# A nanobody against a Saccharothrix HEAT repeat protein

The starting design is a 120-residue nanobody modelled against a largely helical surface of a HEAT repeat protein from Saccharothrix. Every structure and effect on binding described here comes from computation, not experiment.

Target sequence: MLADIRTGDPQVANQALLELTYDDPDGDWVEPILLEHLAPKYDVRLRLLATTCLGHLARIHGKITRGTVVPTLRTLLSDPVVGGTAQDALDDIDQFAPAEPRARP

Starting nanobody: QVQLQESGGGLVQPGGSLRLSCAASGSISSDNFMGWYRQTPGNQRELVATIDDDGRTAYADSLKGRFTISRENAENTVYLQMNSLKPEDTAIYYCKYRGYIGLFFYESYWGQGTQVTVSS

Co-folded model of the target and the binder:
């Protein structure tokens, strides 16, 4: 799984990243892997998937490391390729992993 | 495909109130959230409020207490009650729908936007 992400083959890396995001039971292990793959040196499809998966982590787990993830996604909002996807991920985080859950069940 | 119909914007004096509505139609996912974002010229779109199909809400911290989002699931319609309006609330307000199919498939749709103007 992790070695498959680092091979540089976009199809193999995308499939591995998706599987890790889905299979990580608490999200803490995969989160920094997703953050690494936002970098411009990676293939655009991998960058888009990593961005989307940060939103999925928030949805799946109800939490995310906001202090790191939110500022990183905000730097991408002006990127003409990933900016729309970064906005969607931030919206997922706001909905499912808000900074201060004021109304507890 | 999901279509969004927004209404309720307009001109209001400071301290006044407005109620926005947004009705979603088409192929509505059972797992979704809807809400409102706003945008002023030269700035990025910002969260106002969202509500999911279970009734869980999120608000921008600066707007909490003045704005209330609610939802009628039978008609997939969300409402934004905006009270104590200030000139800085002047913006285009966009409805958003975000639906999820399984764990990894999703879709987003935006309304055309409705202008809210709070004139001092």
């Amino acid at each position: 799984m992790l070695a498959d992400i680092r091979t540089g083959d976009p199809q193999v890396a995308n499939q591995a990243l998706l599987e890790l995001t889905y299979d990580d039971p608490d999200g803490d292990w995969v989160e920094p892997i997703l953050l690494e793959h936002l970098a411009p040196k990676y293939d655009v499809r991998l960058r888009l998937l990593a961005t989307t998966c940060l939103g999925h982590l928030a949805r799946i787990h109800g939490k995310i490391t906001r202090g790191t993830v939110v500022p990183t996604l905000r730097t991408l909002l002006s990127d003409p390729v990933v900016g729309g996807t970064a906005q969607d991920a931030l919206d997922d985080i706001d909905q499912f992993a808000p900074a201060e859950p004021r109304a507890r069940p | 495909q999901v279509q969004l119909q927004e209404s309720g914007g307009g001109l209001v004096q400071p301290g006044g109130s407005l109620r926005l509505s947004c009705a979603a139609s088409g192929s509505i996912s059972s797992d979704n959230f809807m809400g409102w974002y706003r945008q002023t010229p030269g700035n990025q779109r910002e969260l106002v409020a969202t509500i999911d199909d279970d009734g869980r809400t999120a608000y921008a911290d600066s707007l909490k207490g003045r704005f209330t989002i609610s939802r009628e699931n039978a008609e997939n319609t969300v409402y934004l009650q905006m009270n104590s309006l200030k000139p800085e609330d002047t913006a285009i307000y966009y409805c958003k729908y975000r639906g999820y199919i399984g764990l990894f498939f999703y879709e987003s749709y935006w309304g055309q936007g409705t202008q809210v103007t709070v004139s001092s």

Numbering runs sequentially along each chain, not by an antibody scheme. The binder's CDR3 spans much of the site: Lys96 and Arg98 face an acidic patch formed by the target's Asp88, Asp91 and Asp92, Tyr100 lies against the target's Arg59, Asp92 and Phe96, and Leu103 and Phe104 cover the target's Tyr22. In CDR1, Asp31 pairs with the target's Arg59 and Phe33 rests near the target's Phe96. CDR2 supplies hydrogen bonds to the target's Gln95.

Each trial mutates the template, meaning the best design so far, and is compared with it.

## CDR2 and the edge of the acidic patch

In trial 1, the binder with aspartate in place of Thr50 is predicted to stick to the target far less well than the template. Thr50 hydrogen-bonds to the target's Gln95, whereas the variant has no reliable pose. A new negative charge beside the binder's Asp52, facing an already acidic surface, may be hard to accommodate.

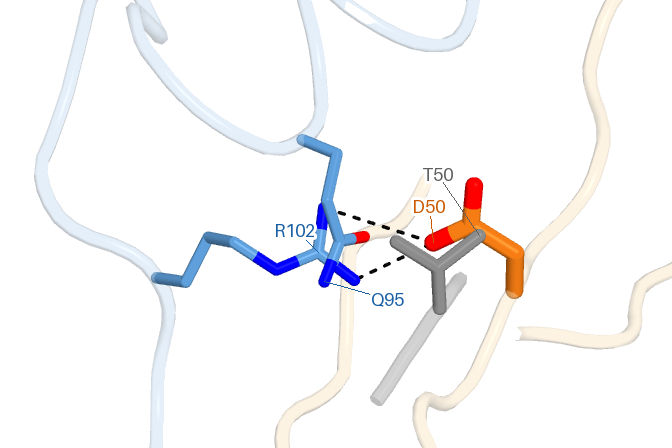
Aspartate in place of Thr50 near the target's Gln95 and Arg102, with the old side chain gray, the new one orange and target residues blue. Dashes in these pictures mark polar contacts in a single prediction; some don't hold up in repeat predictions, and the text doesn't count them.

In trial 2, the variant with lysine in place of Ile51 and asparagine in place of Ser108 is predicted to engage the target far more strongly. Position 51 only grazes the target's Gln95 before and after. Asn108 hydrogen-bonds to the target's Asp88, which serine hardly reached. The binder's Arg98 gains a hydrogen bond to the Asp88 backbone, while its Gln44 leaves the target's Leu77. Better anchoring around Asp88 is a plausible explanation, but neither mutation is tested alone. Both enter the template.

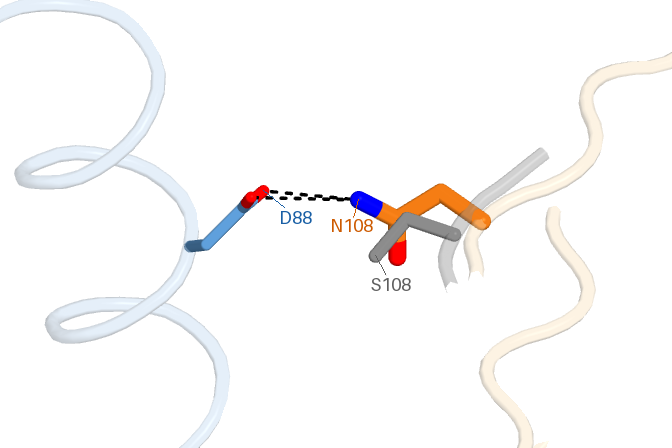
Asparagine in place of Ser108, with the target's Asp88.

## CDR3 and its neighbors, from Tyr22 to Phe96 of the target

In trial 3, judged against the template, histidine in place of Tyr100 confers weaker predicted binding. Histidine keeps the hydrogen bond to the target's Asp92 and still lies against Arg59 and Phe96, but no longer packs with Asp92. The smaller ring probably fills this space less completely.

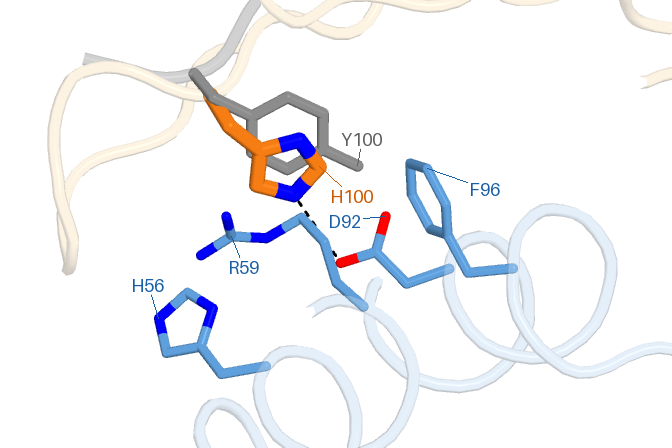
Histidine in place of Tyr100, with the target's His56, Arg59, Asp92 and Phe96.

In trial 4, with phenylalanine in place of Ala58 and glycine in place of Leu103, predicted affinity goes down. Phe58 settles against the target's Asp94, which alanine only brushed. Gly103 loses leucine's packing with the target's Tyr22 and its backbone hydrogen bonds to Tyr22 and Arg59. Uncovering Tyr22 and loosening the loop could outweigh the new contact, though the two effects cannot be separated.

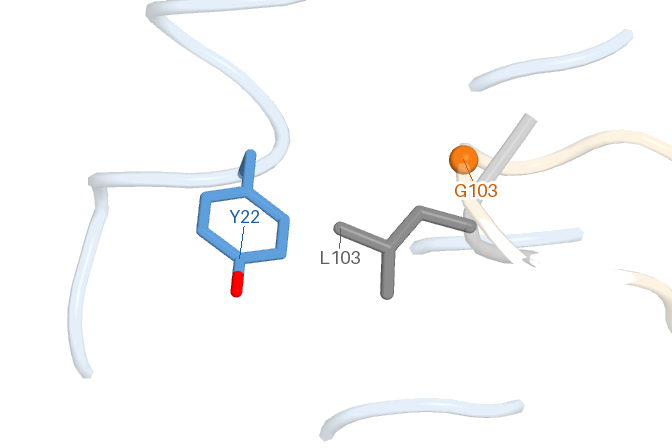
Glycine in place of Leu103, with the target's Tyr22.

In trial 5, the binder bearing serine in place of Tyr100 is expected to hold the target far more weakly. Serine makes no lasting contact where tyrosine met the target's Arg59, Asp92 and Phe96. Nearby, the binder's Arg98 and Tyr106 both lose hydrogen bonds to the target's Asp88. A hydroxyl seems of little use without the ring that carries it to the target.

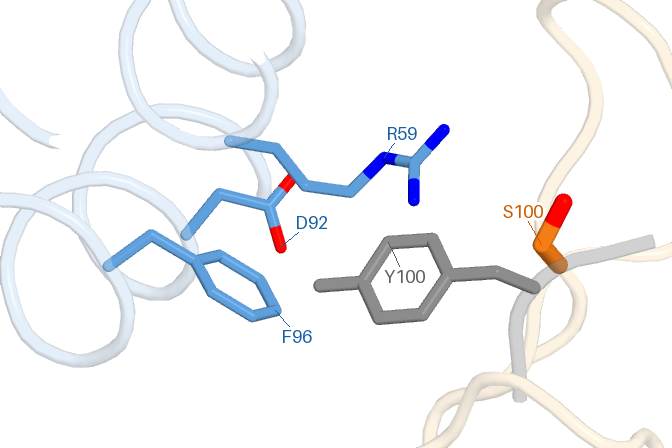
Serine in place of Tyr100, with the target's Arg59, Asp92 and Phe96.

In trial 6, the variant with threonine in place of Leu103 and arginine in place of Tyr106 engages the target less strongly in the model. Thr103 stays against the target's Tyr22, with a backbone hydrogen bond shifting from Arg59 to His56. Arg106 gives up tyrosine's hydrogen bond to the target's Asp88 for one to Thr52 and a salt bridge with Asp92. The binder's Phe104 moves from the target's Tyr22 to Leu49. These exchanges do not clearly explain the decline.

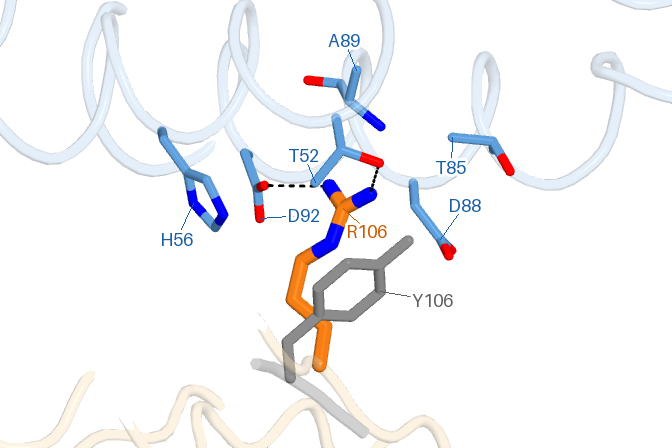
Arginine in place of Tyr106, with target residues including Thr52, His56, Asp88 and Asp92.

In trial 7, relative to the template, arginine in place of Asn108 greatly diminishes predicted binding. Arginine replaces the hydrogen bond to the target's Asp88 with packing and a salt bridge, which looks attractive in isolation. However, the binder's Tyr106 loses its hold on Asp88, and Arg98 loses its bond to that residue's backbone. The long side chain may displace neighbors that were already well placed.

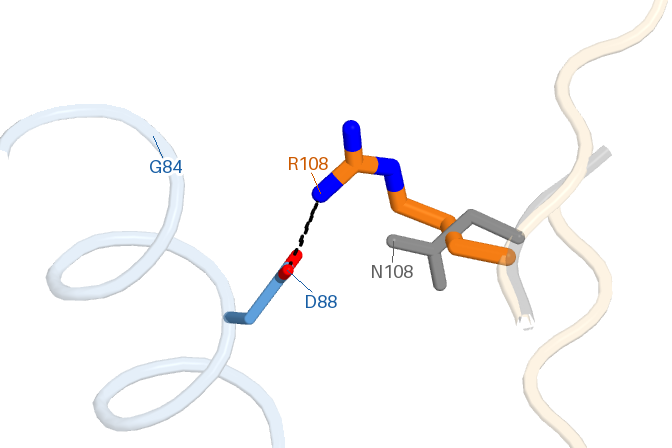
Arginine in place of Asn108, with the target's Gly84 and Asp88.

In trial 8, with arginine in place of Phe33 and serine in place of Asn108, predicted affinity falls sharply. Phe33 lay against the target's Gln95 and Phe96, and Asn108 bonded to Asp88, but the variant cannot be placed with confidence. The starting design had a pose with Ser108, so suspicion falls on swapping a hydrophobic ring for a charge, although that mutation is not isolated.

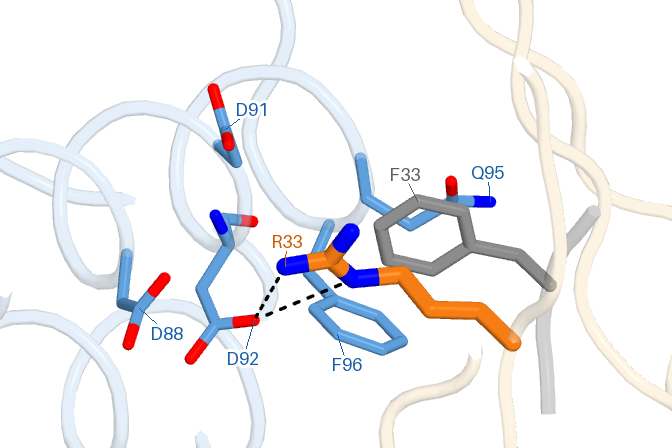
Arginine in place of Phe33, with the target's Asp88, Asp91, Asp92, Gln95 and Phe96.

In trial 9, the binder with tyrosine in place of Phe33 is predicted to stick less well than the template. The ring still meets the target's Gln95 and Phe96, and the binder's Tyr37 gains a hydrogen bond to Asp91. Yet the binder's Tyr106 lets go of the target's Asp88, and Arg98 loses its bond to that backbone. Even an added hydroxyl may be enough to shift the fit.

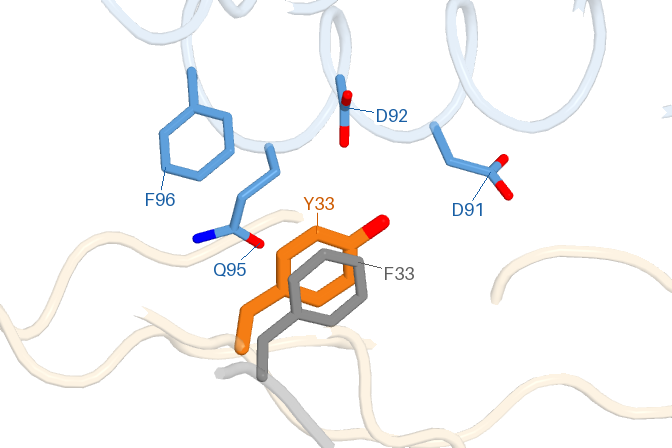
Tyrosine in place of Phe33, with the target's Asp91, Asp92, Gln95 and Phe96.

In trial 10, the variant with serine in place of both Arg56 and Asn108 is computed to engage the target less strongly. Ser56 keeps the backbone hydrogen bond to the target's Gln95 but lacks arginine's packing with Phe96. Ser108 still bonds to the target's Asp88. Elsewhere, the binder's Lys96 gains a salt bridge with Asp88, while its Asp52, Arg98 and Phe104 each lose a hydrogen bond. The loosening appears spread across the site and cannot be assigned to either mutation.

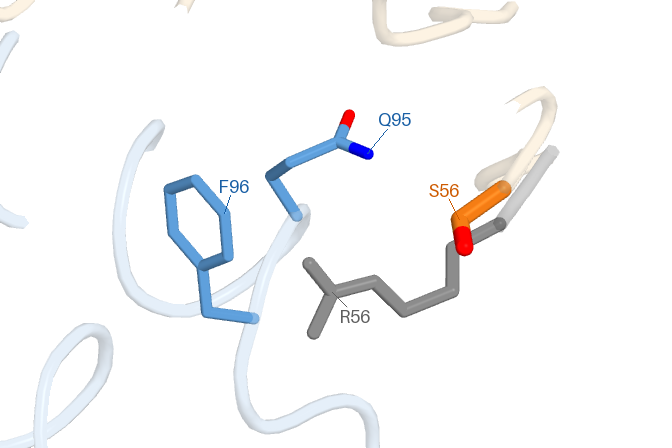
Serine in place of Arg56, with the target's Gln95 and Phe96.

In trial 11, judged against the template, asparagine in place of Leu103 makes little difference to predicted binding. It remains against the target's Tyr22, though the backbone hydrogen bonds to Tyr22 and Arg59 disappear. This suggests that neither those bonds nor leucine's hydrophobicity is essential. The template keeps leucine.

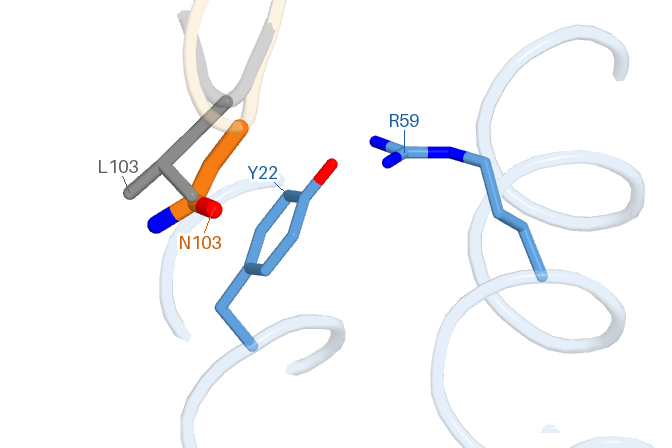
Asparagine in place of Leu103, with the target's Tyr22 and Arg59.

In trial 12, with lysine in place of Tyr106, predicted affinity stays about the same. Tyrosine lay against the target's Thr52 and Asp88 and hydrogen-bonded to Asp88. Lysine instead runs along His56, bonds to the Thr52 backbone and forms a salt bridge with Asp92, while the binder's Phe104 leaves the target's Tyr22. Gains and losses seem to balance, and tyrosine stays in the template.

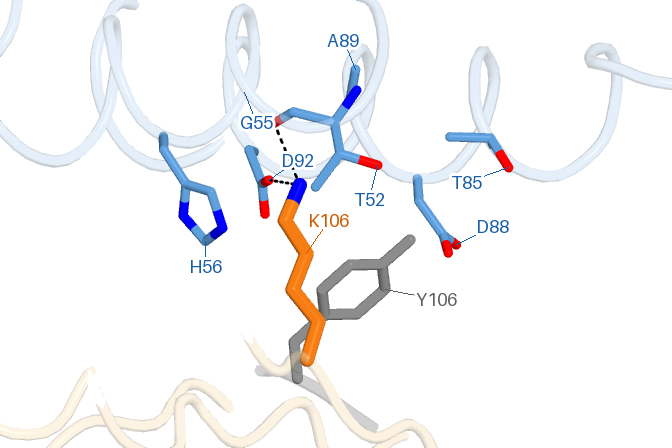
Lysine in place of Tyr106, with target residues including Thr52, His56, Asp88 and Asp92.

In trial 13, the binder bearing alanine in place of Arg98 is predicted to stick far less well. Arginine bridges the target's Asp88 and Asp92, lies along Asp88 and bonds to its backbone. Alanine offers neither the charge nor the reach, and no dependable pose emerges. Arg98 therefore looks like a central anchor.

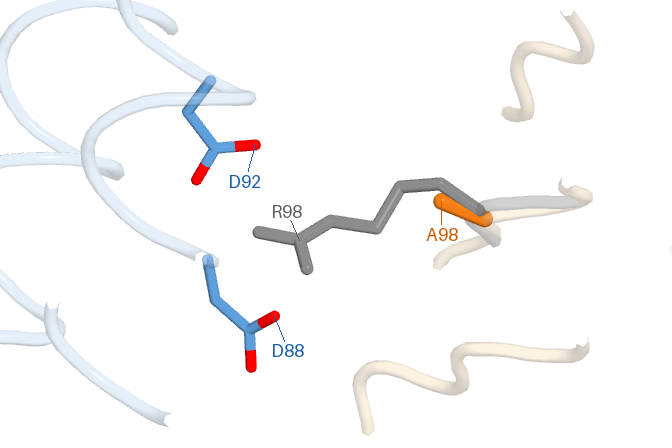
Alanine in place of Arg98, with the variant laid onto the earlier design's pose beside the target's Asp88 and Asp92.

In trial 14, the variant with tryptophan in place of Leu103 is predicted to engage the target more strongly. Leucine packed only with the target's Tyr22, whereas the indole also reaches Leu18, Thr21 and His56. The backbone hydrogen bond to Arg59 remains, though the one to Tyr22 goes. The binder's Phe104 leaves Tyr22 and settles against the target's Leu49, Thr52 and His56. Together the rings cover more of this partly hydrophobic surface, which likely explains the gain. Trp103 joins the template.

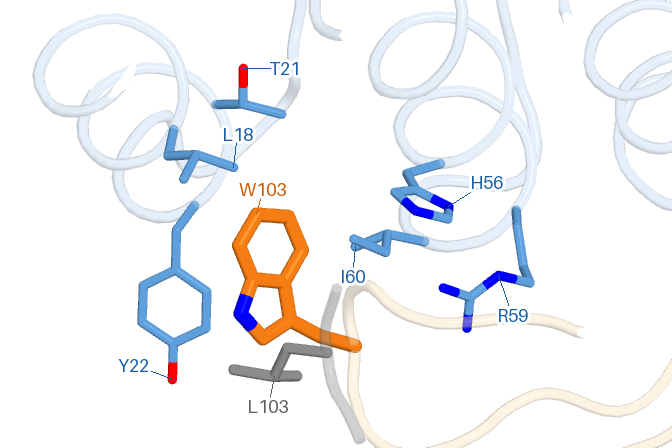
Tryptophan in place of Leu103, with the target's Leu18, Thr21, Tyr22, His56, Arg59 and Ile60.

In trial 15, compared with the new template, lysine in place of both Arg98 and Tyr106 confers diminished predicted binding. Lys98 keeps salt bridges with the target's Asp88 and Asp92, but lacks arginine's packing with Asp88 and the bridge to Asp91 that it makes in this template. Lys106 trades tyrosine's packing and hydrogen bond with Asp88 for salt bridges to Asp88 and Asp92 and a bond to the Thr52 backbone. Lys106 alone was neutral on the previous template, which hints, without proving it, that position 98 needs arginine's broad guanidinium group.

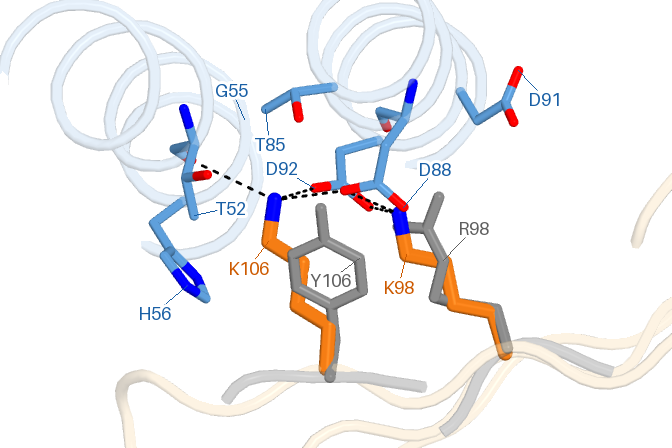
Lysine in place of Arg98 and Tyr106, with target residues including Thr52, His56, Asp88, Asp91 and Asp92.

In trial 16, with serine in place of Arg56 and leucine in place of Phe104, predicted affinity drops. Both positions keep their backbone hydrogen bonds, to the target's Gln95 and His56 respectively. Ser56 loses contact with the target's Phe96, and Leu104 loses the ring's packing with Leu18, Leu49, Thr52 and His56. Reduced surface coverage is the likely cost, but each mutation's share is unknown.

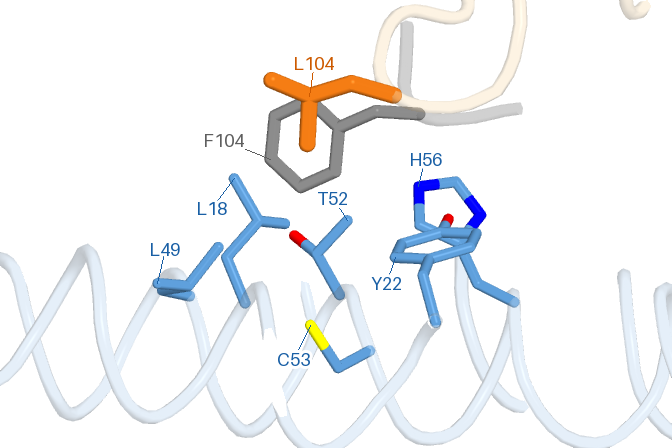
Leucine in place of Phe104, with target residues including Leu18, Leu49, Thr52 and His56.

In trial 17, the binder with threonine in place of Tyr100 is expected to stick far less well than the template. The contacts with the target's Arg59, Asp92 and Phe96 vanish, and the binder's Phe33 slides from Gln95 and Phe96 to Asp91. As with serine, a small side chain seems unable to span the gap, and the neighboring ring loses its seat too.

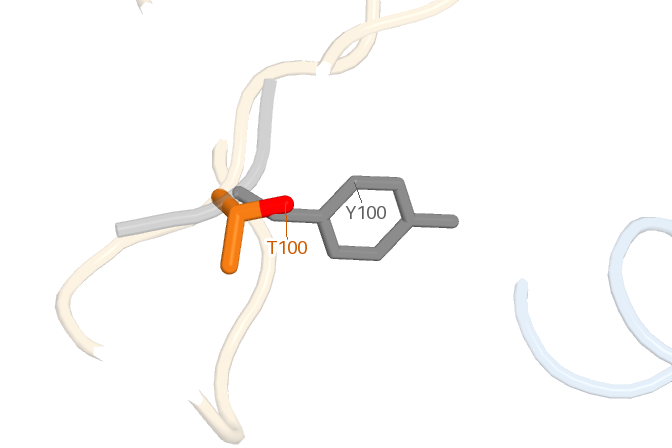
Threonine in place of Tyr100, with the old binder laid onto the new pose and no target residue close enough to draw.

## Around the target's Asp91, Asp88 and Arg59

In trial 18, the variant with tyrosine in place of Lys96 is modelled as engaging the target less strongly. Lysine's salt bridge with the target's Asp91 gives way to a glancing contact. The binder's Tyr37 picks up a hydrogen bond to Asp91, but this apparently does not replace the charge pairing.

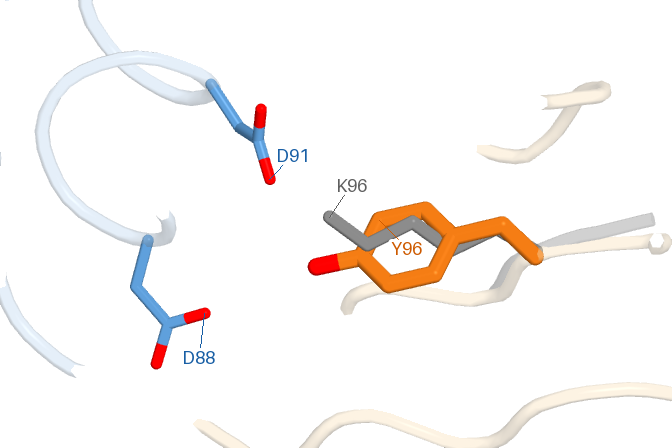
Tyrosine in place of Lys96, with the target's Asp88 and Asp91.

In trial 19, judged against the template, serine in place of Asp31 together with valine in place of Asn108 greatly weakens predicted binding. Ser31 loses the salt bridge with the target's Arg59, and valine cannot reproduce asparagine's hydrogen bond to Asp88. The binder's Arg98 also loses its packing and backbone bond with Asp88, and Trp103 leaves the target's His56. Either mutation, or both, could be responsible.

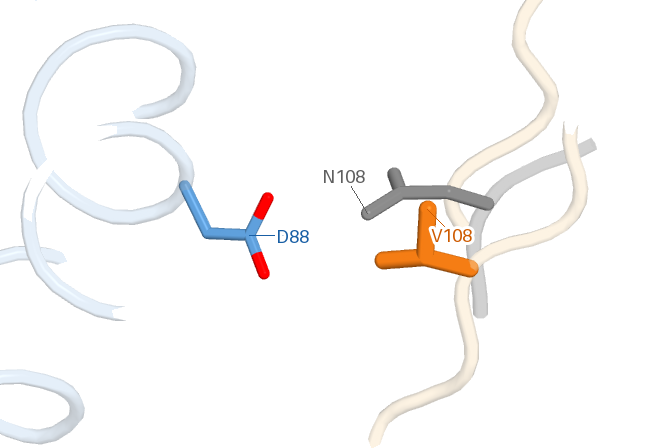
Valine in place of Asn108, with the target's Asp88.

## The resulting interface

The best design comes from trial 14 and carries lysine in place of Ile51, tryptophan in place of Leu103 and asparagine in place of Ser108. Its modelled interface is confident, and its predicted binding is far better than that of the starting design.

Final nanobody: QVQLQESGGGLVQPGGSLRLSCAASGSISSDNFMGWYRQTPGNQRELVATKDDDGRTAYADSLKGRFTISRENAENTVYLQMNSLKPEDTAIYYCKYRGYIGWFFYENYWGQGTQVTVSS

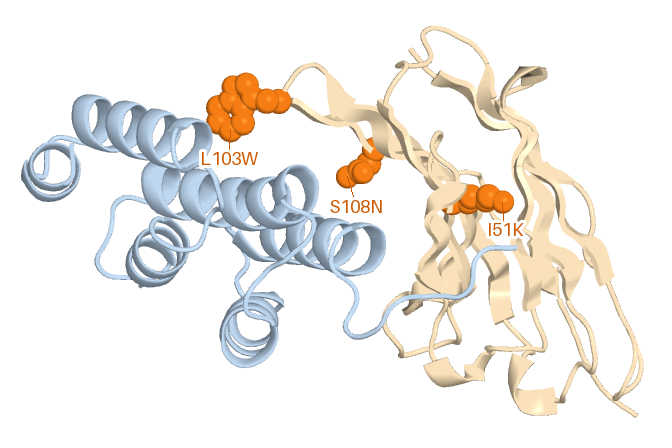
The whole final complex, with the target pale blue, the binder pale orange and side chains that differ from the start as orange spheres.

At the target's Asp88, Asp91 and Asp92, the predictions favor well-placed positive charges, with arginine at binder position 98 and lysine at 96. They also favor a compact hydrogen-bonding residue such as asparagine at 108, while position 106 accepts tyrosine or, on the template where it was tested alone, lysine.

The other surfaces favor aromatic rings: tyrosine at binder position 100 against the target's Arg59, Asp92 and Phe96, phenylalanine at 33 against Gln95 and Phe96, and tryptophan at 103 over Leu18, Thr21, Tyr22 and His56. The binder's Thr50 is worth keeping beside the target's Gln95. So, probably, are its Asp31, Arg56 and Phe104, though these are changed only in pairs of mutations.

The predictions argue against shrinking position 100, adding a hydroxyl at 33, placing an acid at 50 or removing the charge at 96 or 98. Nor does an extra salt bridge ensure a gain: arginine at 108 makes one, yet predicted binding falls sharply as its neighbors lose contacts with the target's Asp88.